# Substitutions in a nanobody designed against a MarR family regulator

A methionine near the start of a helix lay at the centre of the modelled binding site on the target, a MarR family transcriptional regulator from Myxococcota. The sequence used may represent one domain of the protein. All structures and outcomes below came from computational prediction, and real binding may differ.

Target: MSTNDKAVAAHVLRHLARAHAKGRATRLDQLASDIGVRREDVRGVVTSLDAEGHVDARRMRLTMTGFALAASMRECHLASVRIPAPPPSQLHVA

Starting nanobody: QVQLQESGGGLVQAGGSLRLSCAASGRTFGIYPMGWFRQAPGKEREFVAAVMWDDGLTYNADSVKGRFTISRDNAKNTVSLQMNSLKPEDTAVYYCAADTRDPRTGRWTEYWGQGTQVTVSS

This is the structural model for those sequences.
């Protein structure tokens, strides 16, 4: 059963922000395990976030815009007019 | 490559204000996001504020909302952080940061300043 890609993206952003605060490197397999979804679901979401400039997929870290998005997620419905997350239909299970 | 130089740190009493500045120099691709992080003794580095590349939208961490204001001067290629109503818990080394993306390779490169100390006394 596929996980909603928008929900996965929110968990990815939050997880990477927490990893940064702890100075930890993040691996794709560990990210998938920590969120509780399949690796291919997370890979697709990370790829989309990288394409939008929110994640550096090679280093598995948030960019500056990714940090800004993560910091404002609970408020971001008011501040998200600038760079919305991609529609879930652009993400594919690998 | 981008070099970042912070200035404006110092010692201030609680309730006071400071303004940090970050001058960016060097070459890279286009306009890029810039922001501030801080690291207190014995704690991990945390996000403070960022200004986006295109239209200057800004974001602040919850802990500084209403007190800190980030701004960018594109003509001078500087980013500033106005810090008001300072508290002892704002004591930290403040780092300026920038993220750029090489359009040829898709590789992100982060740049960090060397940091400026802010100390807020009771």
């Amino acid at each position: 059963m596929s996980t909603n890609d928008k929900a996965v993206a929110a968990h990815v952003l939050r997880h990477l922000a927490r990893a940064h605060a702890k100075g930890r490197a993040t691996r794709l397999d560990q990210l998938a395990s920590d969120i509780g979804v399949r690796r291919e679901d997370v890979r697709g979401v990370v790829t989309s976030l990288d394409a939008e400039g929110h994640v550096d997929a090679r280093r598995m870290r948030l960019t500056m815009t990714g940090f800004a998005l993560a910091a404002s997620m609970r408020e971001c419905h008011l501040a998200s007019v600038r760079i919305p997350a991609p529609p879930p239909s652009q993400l594919h299970v690998a | 490559q981008v070099q970042l130089q912070e200035s404006g740190g110092g010692l201030v009493q609680a309730g006071g204000s400071l303004r940090l500045s970050c001058a960016a120099s060097g070459r890279t691709f286009g306009i890029y996001p810039m922001g501030w992080f801080r690291q207190a003794p014995g704690k991990e580095r945390e996000f403070v504020a960022a200004v986006m590349w295109d239209d200057g939208l800004t974001y602040n961490a919850d802990s500084v909302k209403g007190r800190f204001t980030i701004s960018r001067d594109n003509a001078k290629n500087t980013v500033s952080l106005q810090m008001n109503s300072l508290k002892p818990e704002d004591t930290a080394v403040y780092y300026c940061a920038a993220d750029t993306r090489d359009p040829r390779t898709g590789r992100w490169t982060e740049y960090w300043g060397q940091g400026t100390q802010v100390t807020v006394s009771s």

Numbering runs sequentially along each chain, without an antibody numbering scheme. Initially, target Met64 met the nanobody's Pro33, Phe37, Ala50 and Asp99, while framework Phe47 lay against target Phe67, Ala68 and Ala71. Each variant was compared with the parent sequence, meaning the best design up to that point, and every substitution was in the nanobody.

1. Met34→Ile in CDR1 with Ala98→Ile in CDR3 was predicted to be deleterious. Both original residues only grazed target Met64, and the variant could not be placed reliably on the target. The branched side chains may have disturbed the base of the loops.

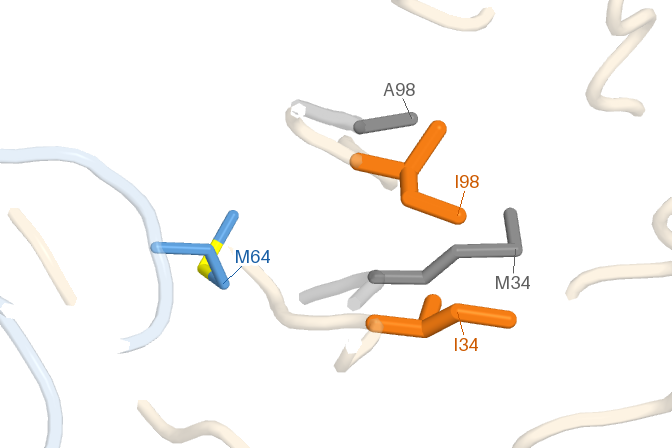
Met34→Ile and Ala98→Ile near target Met64, with old side chains in gray, new ones in orange and target residues in blue. Throughout, dashed lines are the polar contacts of just the one model drawn; some don't hold up in repeat predictions, and the text doesn't count them.

2. Thr105→Val with Thr109→Ile, both in CDR3, gave a predicted loss. Thr105 had made a backbone hydrogen bond to target Arg58, and Thr109 had brushed target Arg59. The variant's placement was uncertain. Valine keeps the same backbone groups, so any effect on that bond was probably indirect.

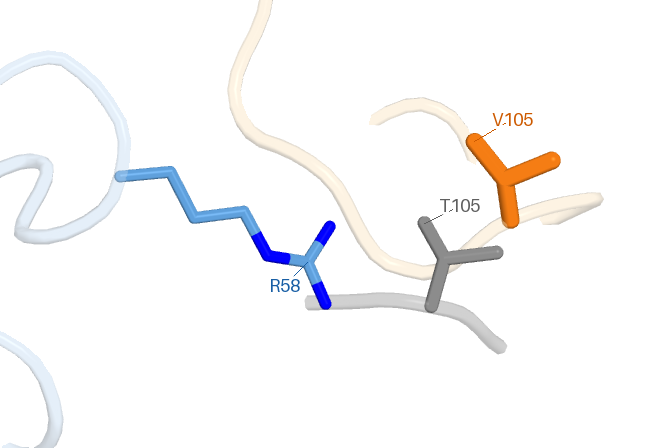
Thr105→Val near target Arg58, with the variant laid onto the parent's pose.

3. Met52→Leu in CDR2 with Arg107→Leu in CDR3 was predicted to be neutral. Leu52 rested on target Thr65 as methionine had, and Leu107 packed against target Arg58, which arginine had scarcely reached. The added contact brought no evident benefit, and the parent was retained.

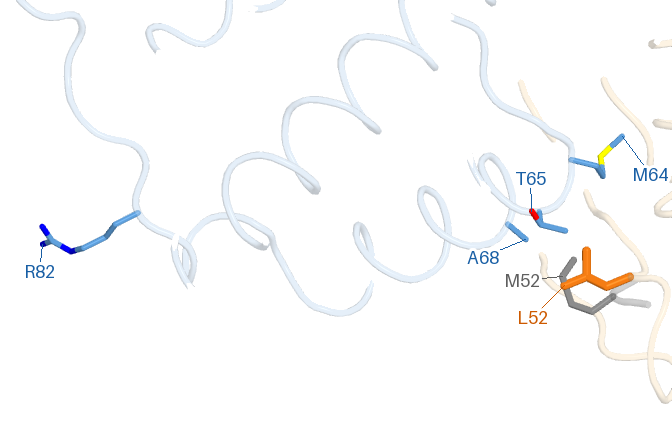
Met52→Leu with target Met64, Thr65, Ala68 and Arg82.

4. For Pro33→Val with Gly35→Phe in CDR1, the predicted effect was negative. Pro33 had packed against target Met64 and Thr65, with Gly35 at the fringe of Met64. No dependable complex emerged, possibly because an aromatic ring crowded the space beside the methionine.

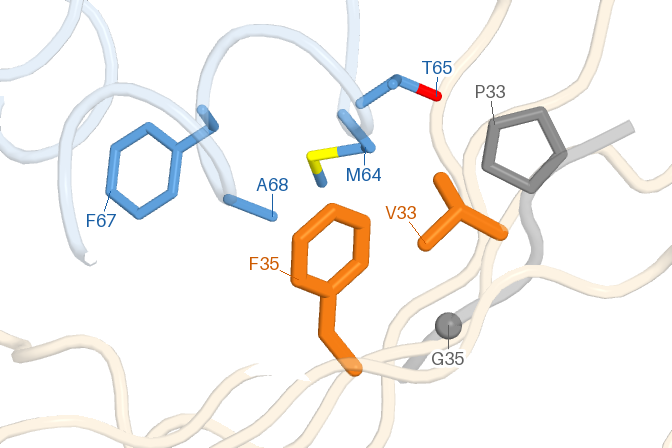
Pro33→Val and Gly35→Phe with target Met64, Thr65, Phe67 and Ala68.

5. Trp53→Leu in CDR2 with Trp108→Arg in CDR3 left predicted binding about unchanged. Neither residue at 53 had a consistent contact. Trp108 had covered target Gly53, Asp56 and Thr63, whereas Arg108 formed a salt bridge with target Asp50, packed on Asp56 and made a backbone hydrogen bond to Arg59. Nanobody Ala50 lost contact with target Met64. The polar gains may have offset the lost packing, and the parent was kept.

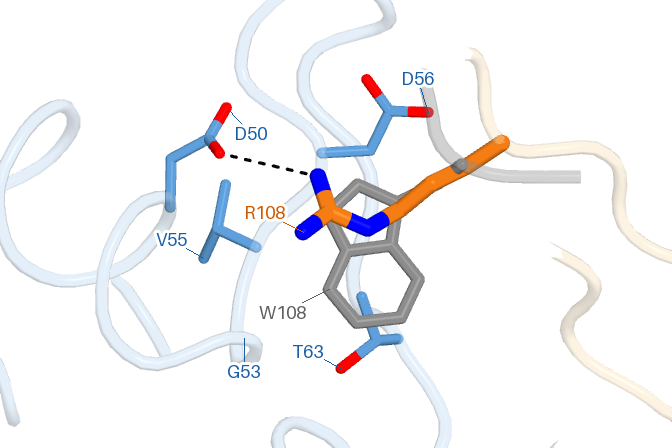
Trp108→Arg with target Asp50, Gly53, Val55, Asp56 and Thr63.

6. The variant carrying Gly35→Ser in CDR1 and Leu57→Arg in CDR2 was predicted to bind more weakly. Its binding mode was unresolved. Leu57 had made no stable contact, while Gly35 bordered target Met64, so even a small side chain at 35 may have been hard to accommodate.

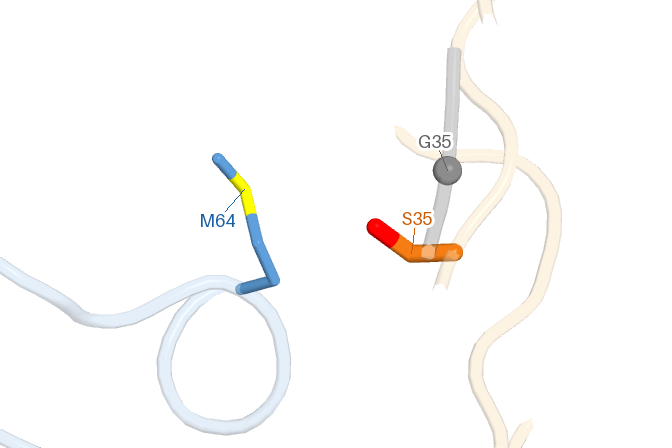
Gly35→Ser beside target Met64.

7. Pro33→Glu with Leu57→Ile was predicted to be neutral and was not carried forward. Glu33 stayed against target Met64 and hydrogen-bonded to its backbone, but gave up proline's contact with Thr65. Ile57 had no regular partner. Nanobody Tyr59 gained contact with target Thr65, and Arg107 with target Arg58, with no net advantage.

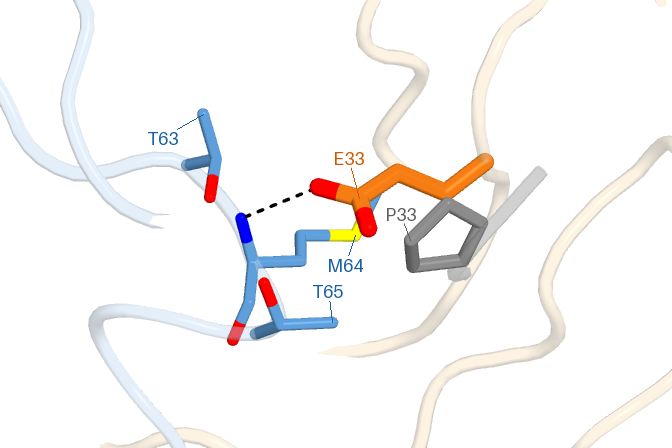
Pro33→Glu with target Thr63, Met64 and Thr65.

8. Tyr59→Trp in CDR2 with Arg101→Gly in CDR3 produced a predicted loss. Tyr59 had lain on target Ala68, and Arg101 had formed a salt bridge with target Asp50. The variant lacked a credible pose. Glycine cannot make that bridge, although the larger ring at 59 may also have contributed.

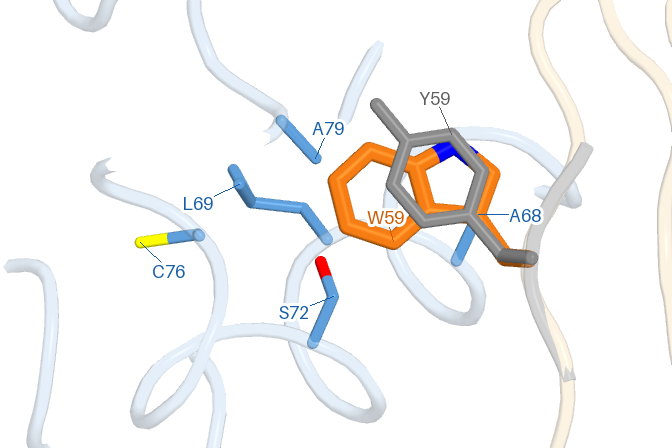
Tyr59→Trp with target Ala68, Leu69, Ser72, Cys76 and Ala79, the variant laid onto the parent's pose.

9. Ala97→Pro with Asp99→Glu in CDR3 was predicted to be deleterious. Ala97 had lightly touched target Met64, and Asp99 had packed on target Thr63 and Met64 while hydrogen-bonding to the Met64 backbone. The variant was not placed with confidence. Proline may have distorted the strand, or the longer acid may have fitted poorly.

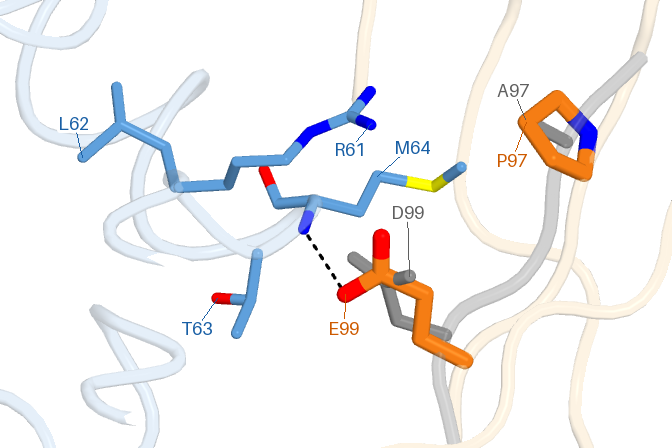
Ala97→Pro and Asp99→Glu with target Arg61, Leu62, Thr63 and Met64.

10. Pro33→Trp with Tyr59→Trp had a negative predicted effect. Large rings replaced residues that had met target Met64, Thr65 and Ala68, and no clear binding mode remained. Both variants containing Trp59 had fared poorly, suggesting limited room against the helix, though neither isolated it.

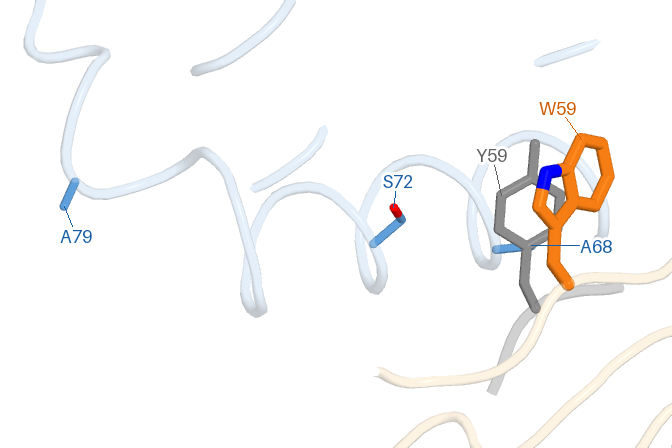
Tyr59→Trp with target Ala68, Ser72 and Ala79.

11. Leu57→Arg with Gly106→Leu in CDR3 gave a predicted gain and became the parent sequence. Arg57, like leucine, had no persistent contact, and Leu106 just reached target Asp50, where glycine had engaged nothing. Elsewhere, framework Arg45 gained a backbone hydrogen bond to target His20, Arg101 packed on target Asp50, and Arg107 on target Arg58. The benefit may therefore have been indirect. The tolerance of Arg57 here also pointed to Ser35 as the likelier problem in variant 6.

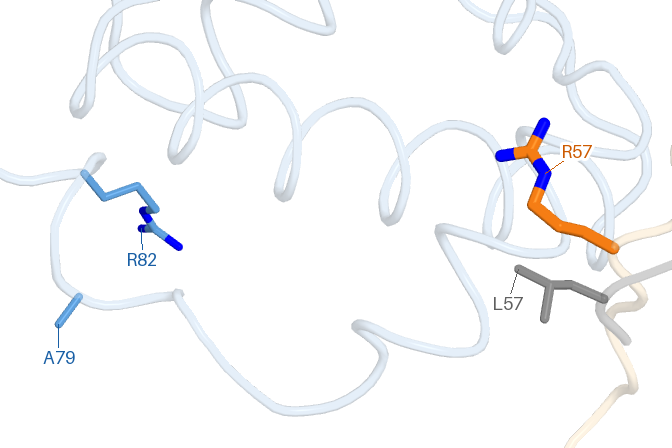
Leu57→Arg with target Ala79 and Arg82.

12. With Pro33→Leu and Asp99→Ser, the nanobody was predicted to bind much more tightly, and both substitutions were carried forward. The pose shifted. Leu33 packed on target Thr65, whereas proline in the parent had only skimmed Met64. Ser99 remained against target Met64 without aspartate's hydrogen bond or Thr63 contact. Nanobody Tyr32, Glu44 and Trp108 gained contacts with target Thr65, His20 and Glu52, respectively, while Glu44, Ala50 and Met52 lost those with target Ala21, Met64 and Thr65. In the new parent, Glu110 hydrogen-bonded to the target Met64 backbone, so a small, uncharged residue at 99 may have made room for it.

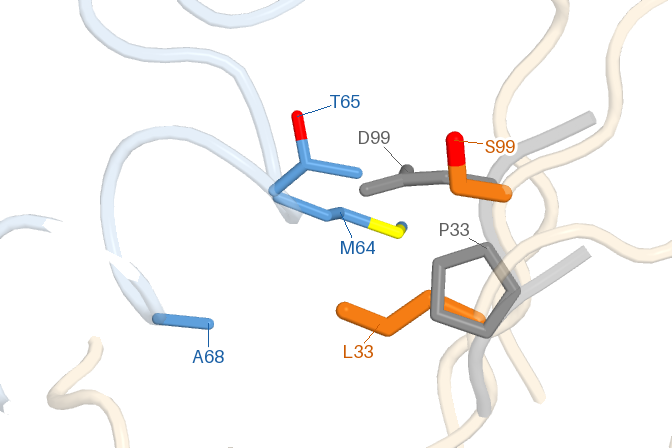
Pro33→Leu and Asp99→Ser with target Met64, Thr65 and Ala68, the old binder laid onto the new pose.

13. Ala50→Lys with Tyr59→Phe in CDR2 caused a large predicted loss. Ala50 had been in marginal contact with target Ala68, and Tyr59 had packed on target Ala68 and Ser72. No reliable pose was found. A long, charged side chain probably suited this nonpolar spot poorly, but the missing tyrosine hydroxyl could also have mattered.

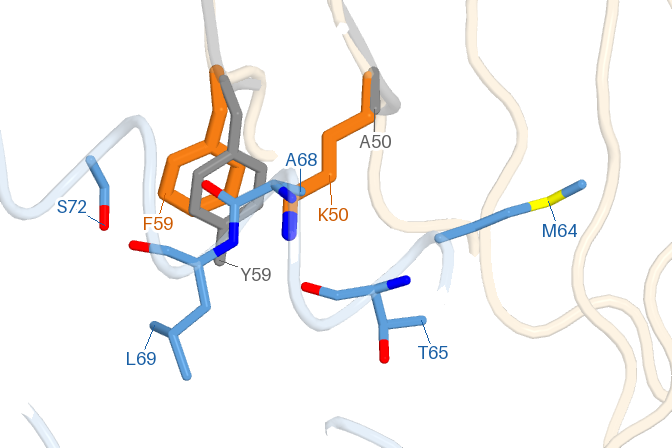
Ala50→Lys and Tyr59→Phe with target Met64, Thr65, Ala68, Leu69 and Ser72, the variant laid onto the parent's pose.

14. Leu33→Ala with Glu110→Ile was predicted to be strongly deleterious. Leu33 had contacted target Thr65, while CDR3 Glu110 had packed on target Thr63 and Met64 and bonded to the Met64 backbone. The complex became ill defined. Backbone amides near the start of a helix often favor an acceptor, which isoleucine's side chain lacks.

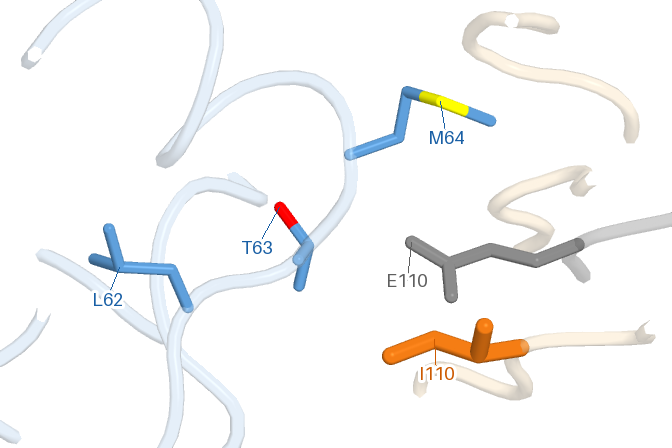
Glu110→Ile with target Leu62, Thr63 and Met64.

15. The variant with Tyr59→Leu and Glu110→Trp was predicted to bind far more weakly. It lacked both the ring that had covered target Ala68 and Ser72 and the carboxylate beside target Met64, and its position was uncertain. Either change could have been responsible.

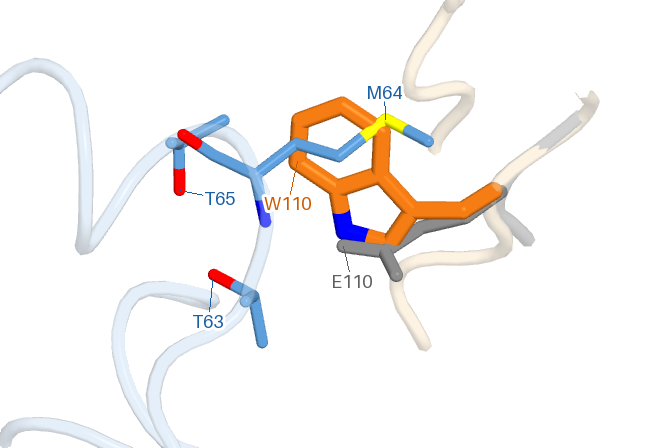
Glu110→Trp with target Thr63, Met64 and Thr65, the variant laid onto the parent's pose.

16. For Ala97→Trp with Trp108→Thr, the predicted effect was strongly negative. In a shifted pose, Trp97 extended alanine's contact with target Met64 to Thr65 and Ala68. Thr108 replaced tryptophan's packing on target Glu52 and Gly53 with hydrogen bonds to their backbone, and touched Thr65. Nanobody Leu33 moved from target Thr65 to Leu69, and Ser99 bonded to target Thr65. Glu44 left target Gly23 for a salt bridge with Arg61, and Arg45 lost its bond to target His20. The new contacts apparently did not compensate for displacing the parent's arrangement.

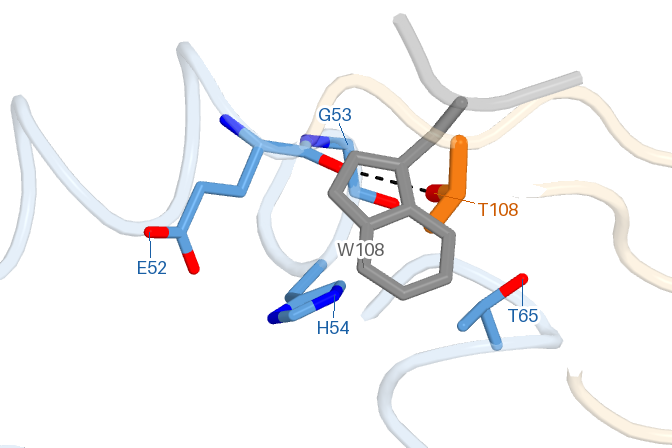
Trp108→Thr with target Glu52, Gly53, His54 and Thr65, the old binder laid onto the new pose.

17. Tyr32→Phe in CDR1 with Tyr59→Asp gave a large predicted loss. Phe32 preserved the contact with target Thr65, and Leu33 gained one with target Met64. Asp59 still reached target Ser72 but no longer Ala68. Exchanging a ring for a short acid on this largely nonpolar surface was the likelier cause.

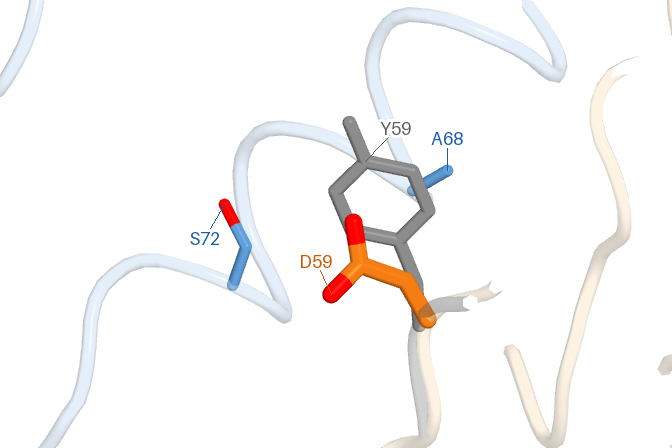
Tyr59→Asp with target Ala68 and Ser72.

18. Trp108→Tyr with Glu110→Thr was predicted to be highly deleterious, and no trustworthy pose resulted. Tyrosine offered a smaller ring for target Glu52 and Gly53, and threonine was probably too short to reproduce glutamate's bond to the target Met64 backbone.

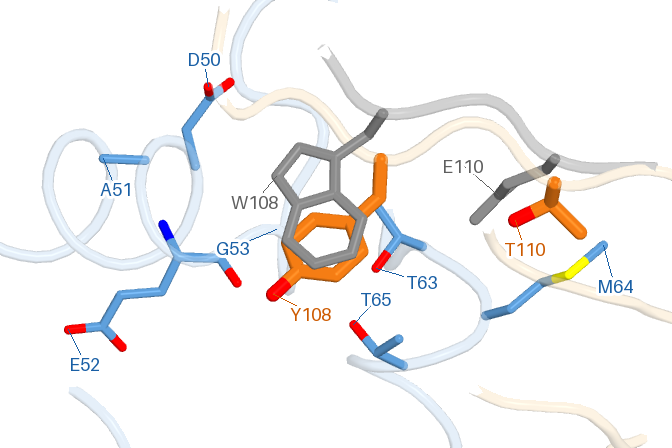
Trp108→Tyr and Glu110→Thr with target Asp50, Ala51, Glu52, Gly53, Thr63, Met64 and Thr65, the variant laid onto the parent's pose.

19. Leu33→Ala with Thr109→Ser was predicted to be beneficial and was adopted. Ala33 only grazed target Met64 and Thr65, where leucine had packed on Thr65, and neither residue at 109 held a contact. Nanobody Trp108 gained a hydrogen bond to the backbone of target Ala51, while Trp112 lost contact with target Met64. The new bond may explain the gain. The tolerance of Ala33 suggested that Glu110→Ile had driven the loss in variant 14.

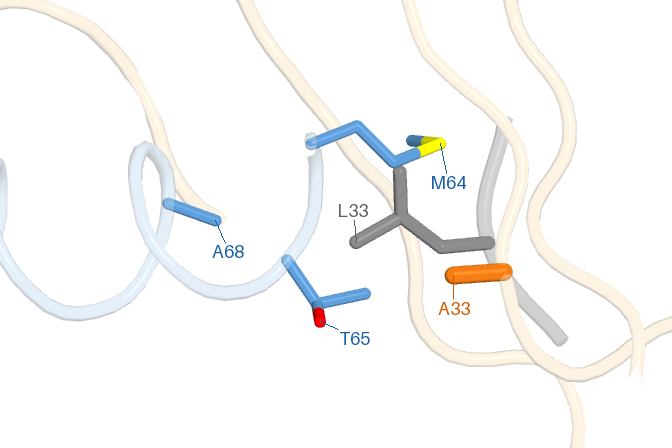
Leu33→Ala with target Met64, Thr65 and Ala68.

Variant 19 was the best design overall, with a confidently modelled interface and a large predicted gain over the start. It carried Pro33→Ala, Leu57→Arg, Asp99→Ser, Gly106→Leu and Thr109→Ser.

Final nanobody: QVQLQESGGGLVQAGGSLRLSCAASGRTFGIYAMGWFRQAPGKEREFVAAVMWDDGRTYNADSVKGRFTISRDNAKNTVSLQMNSLKPEDTAVYYCAASTRDPRTLRWSEYWGQGTQVTVSS

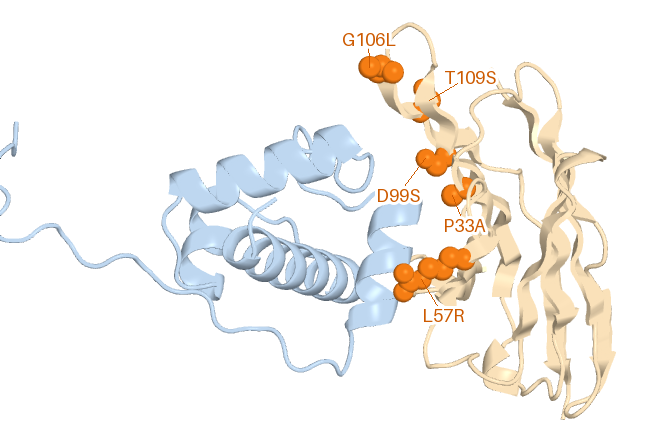
The final complex, with the target in pale blue, the nanobody in pale orange and side chains that differ from the start as orange spheres.

The predictions favored a binder that covered the target helix from Met64 to Ser72 with aromatic side chains: Phe37 on Met64 and Phe67, Phe47 on Phe67, Ala68 and Ala71, Tyr59 on Ala68, Leu69 and Ser72, and Tyr32 on Thr65. Around target Met64, they favored small residues at nanobody positions 35, 97 and 99, and a glutamate at 110 to reach the backbone. In the final pose, Trp108 covered target Glu52 and Gly53 and bonded to the Ala51 backbone. At the edges, framework Glu44 met target His20 and Gly23, the Arg45 backbone bonded to target His20, and Asp62 paired with target Arg74. These framework positions, like 37 and 47, were never varied.

The predictions argued against crowding target Met64, placing lysine at nanobody position 50, or replacing Tyr59 or Glu110, whereas position 33 accepted several side chains. Because all substitutions came in pairs, these preferences for individual positions remain inferences.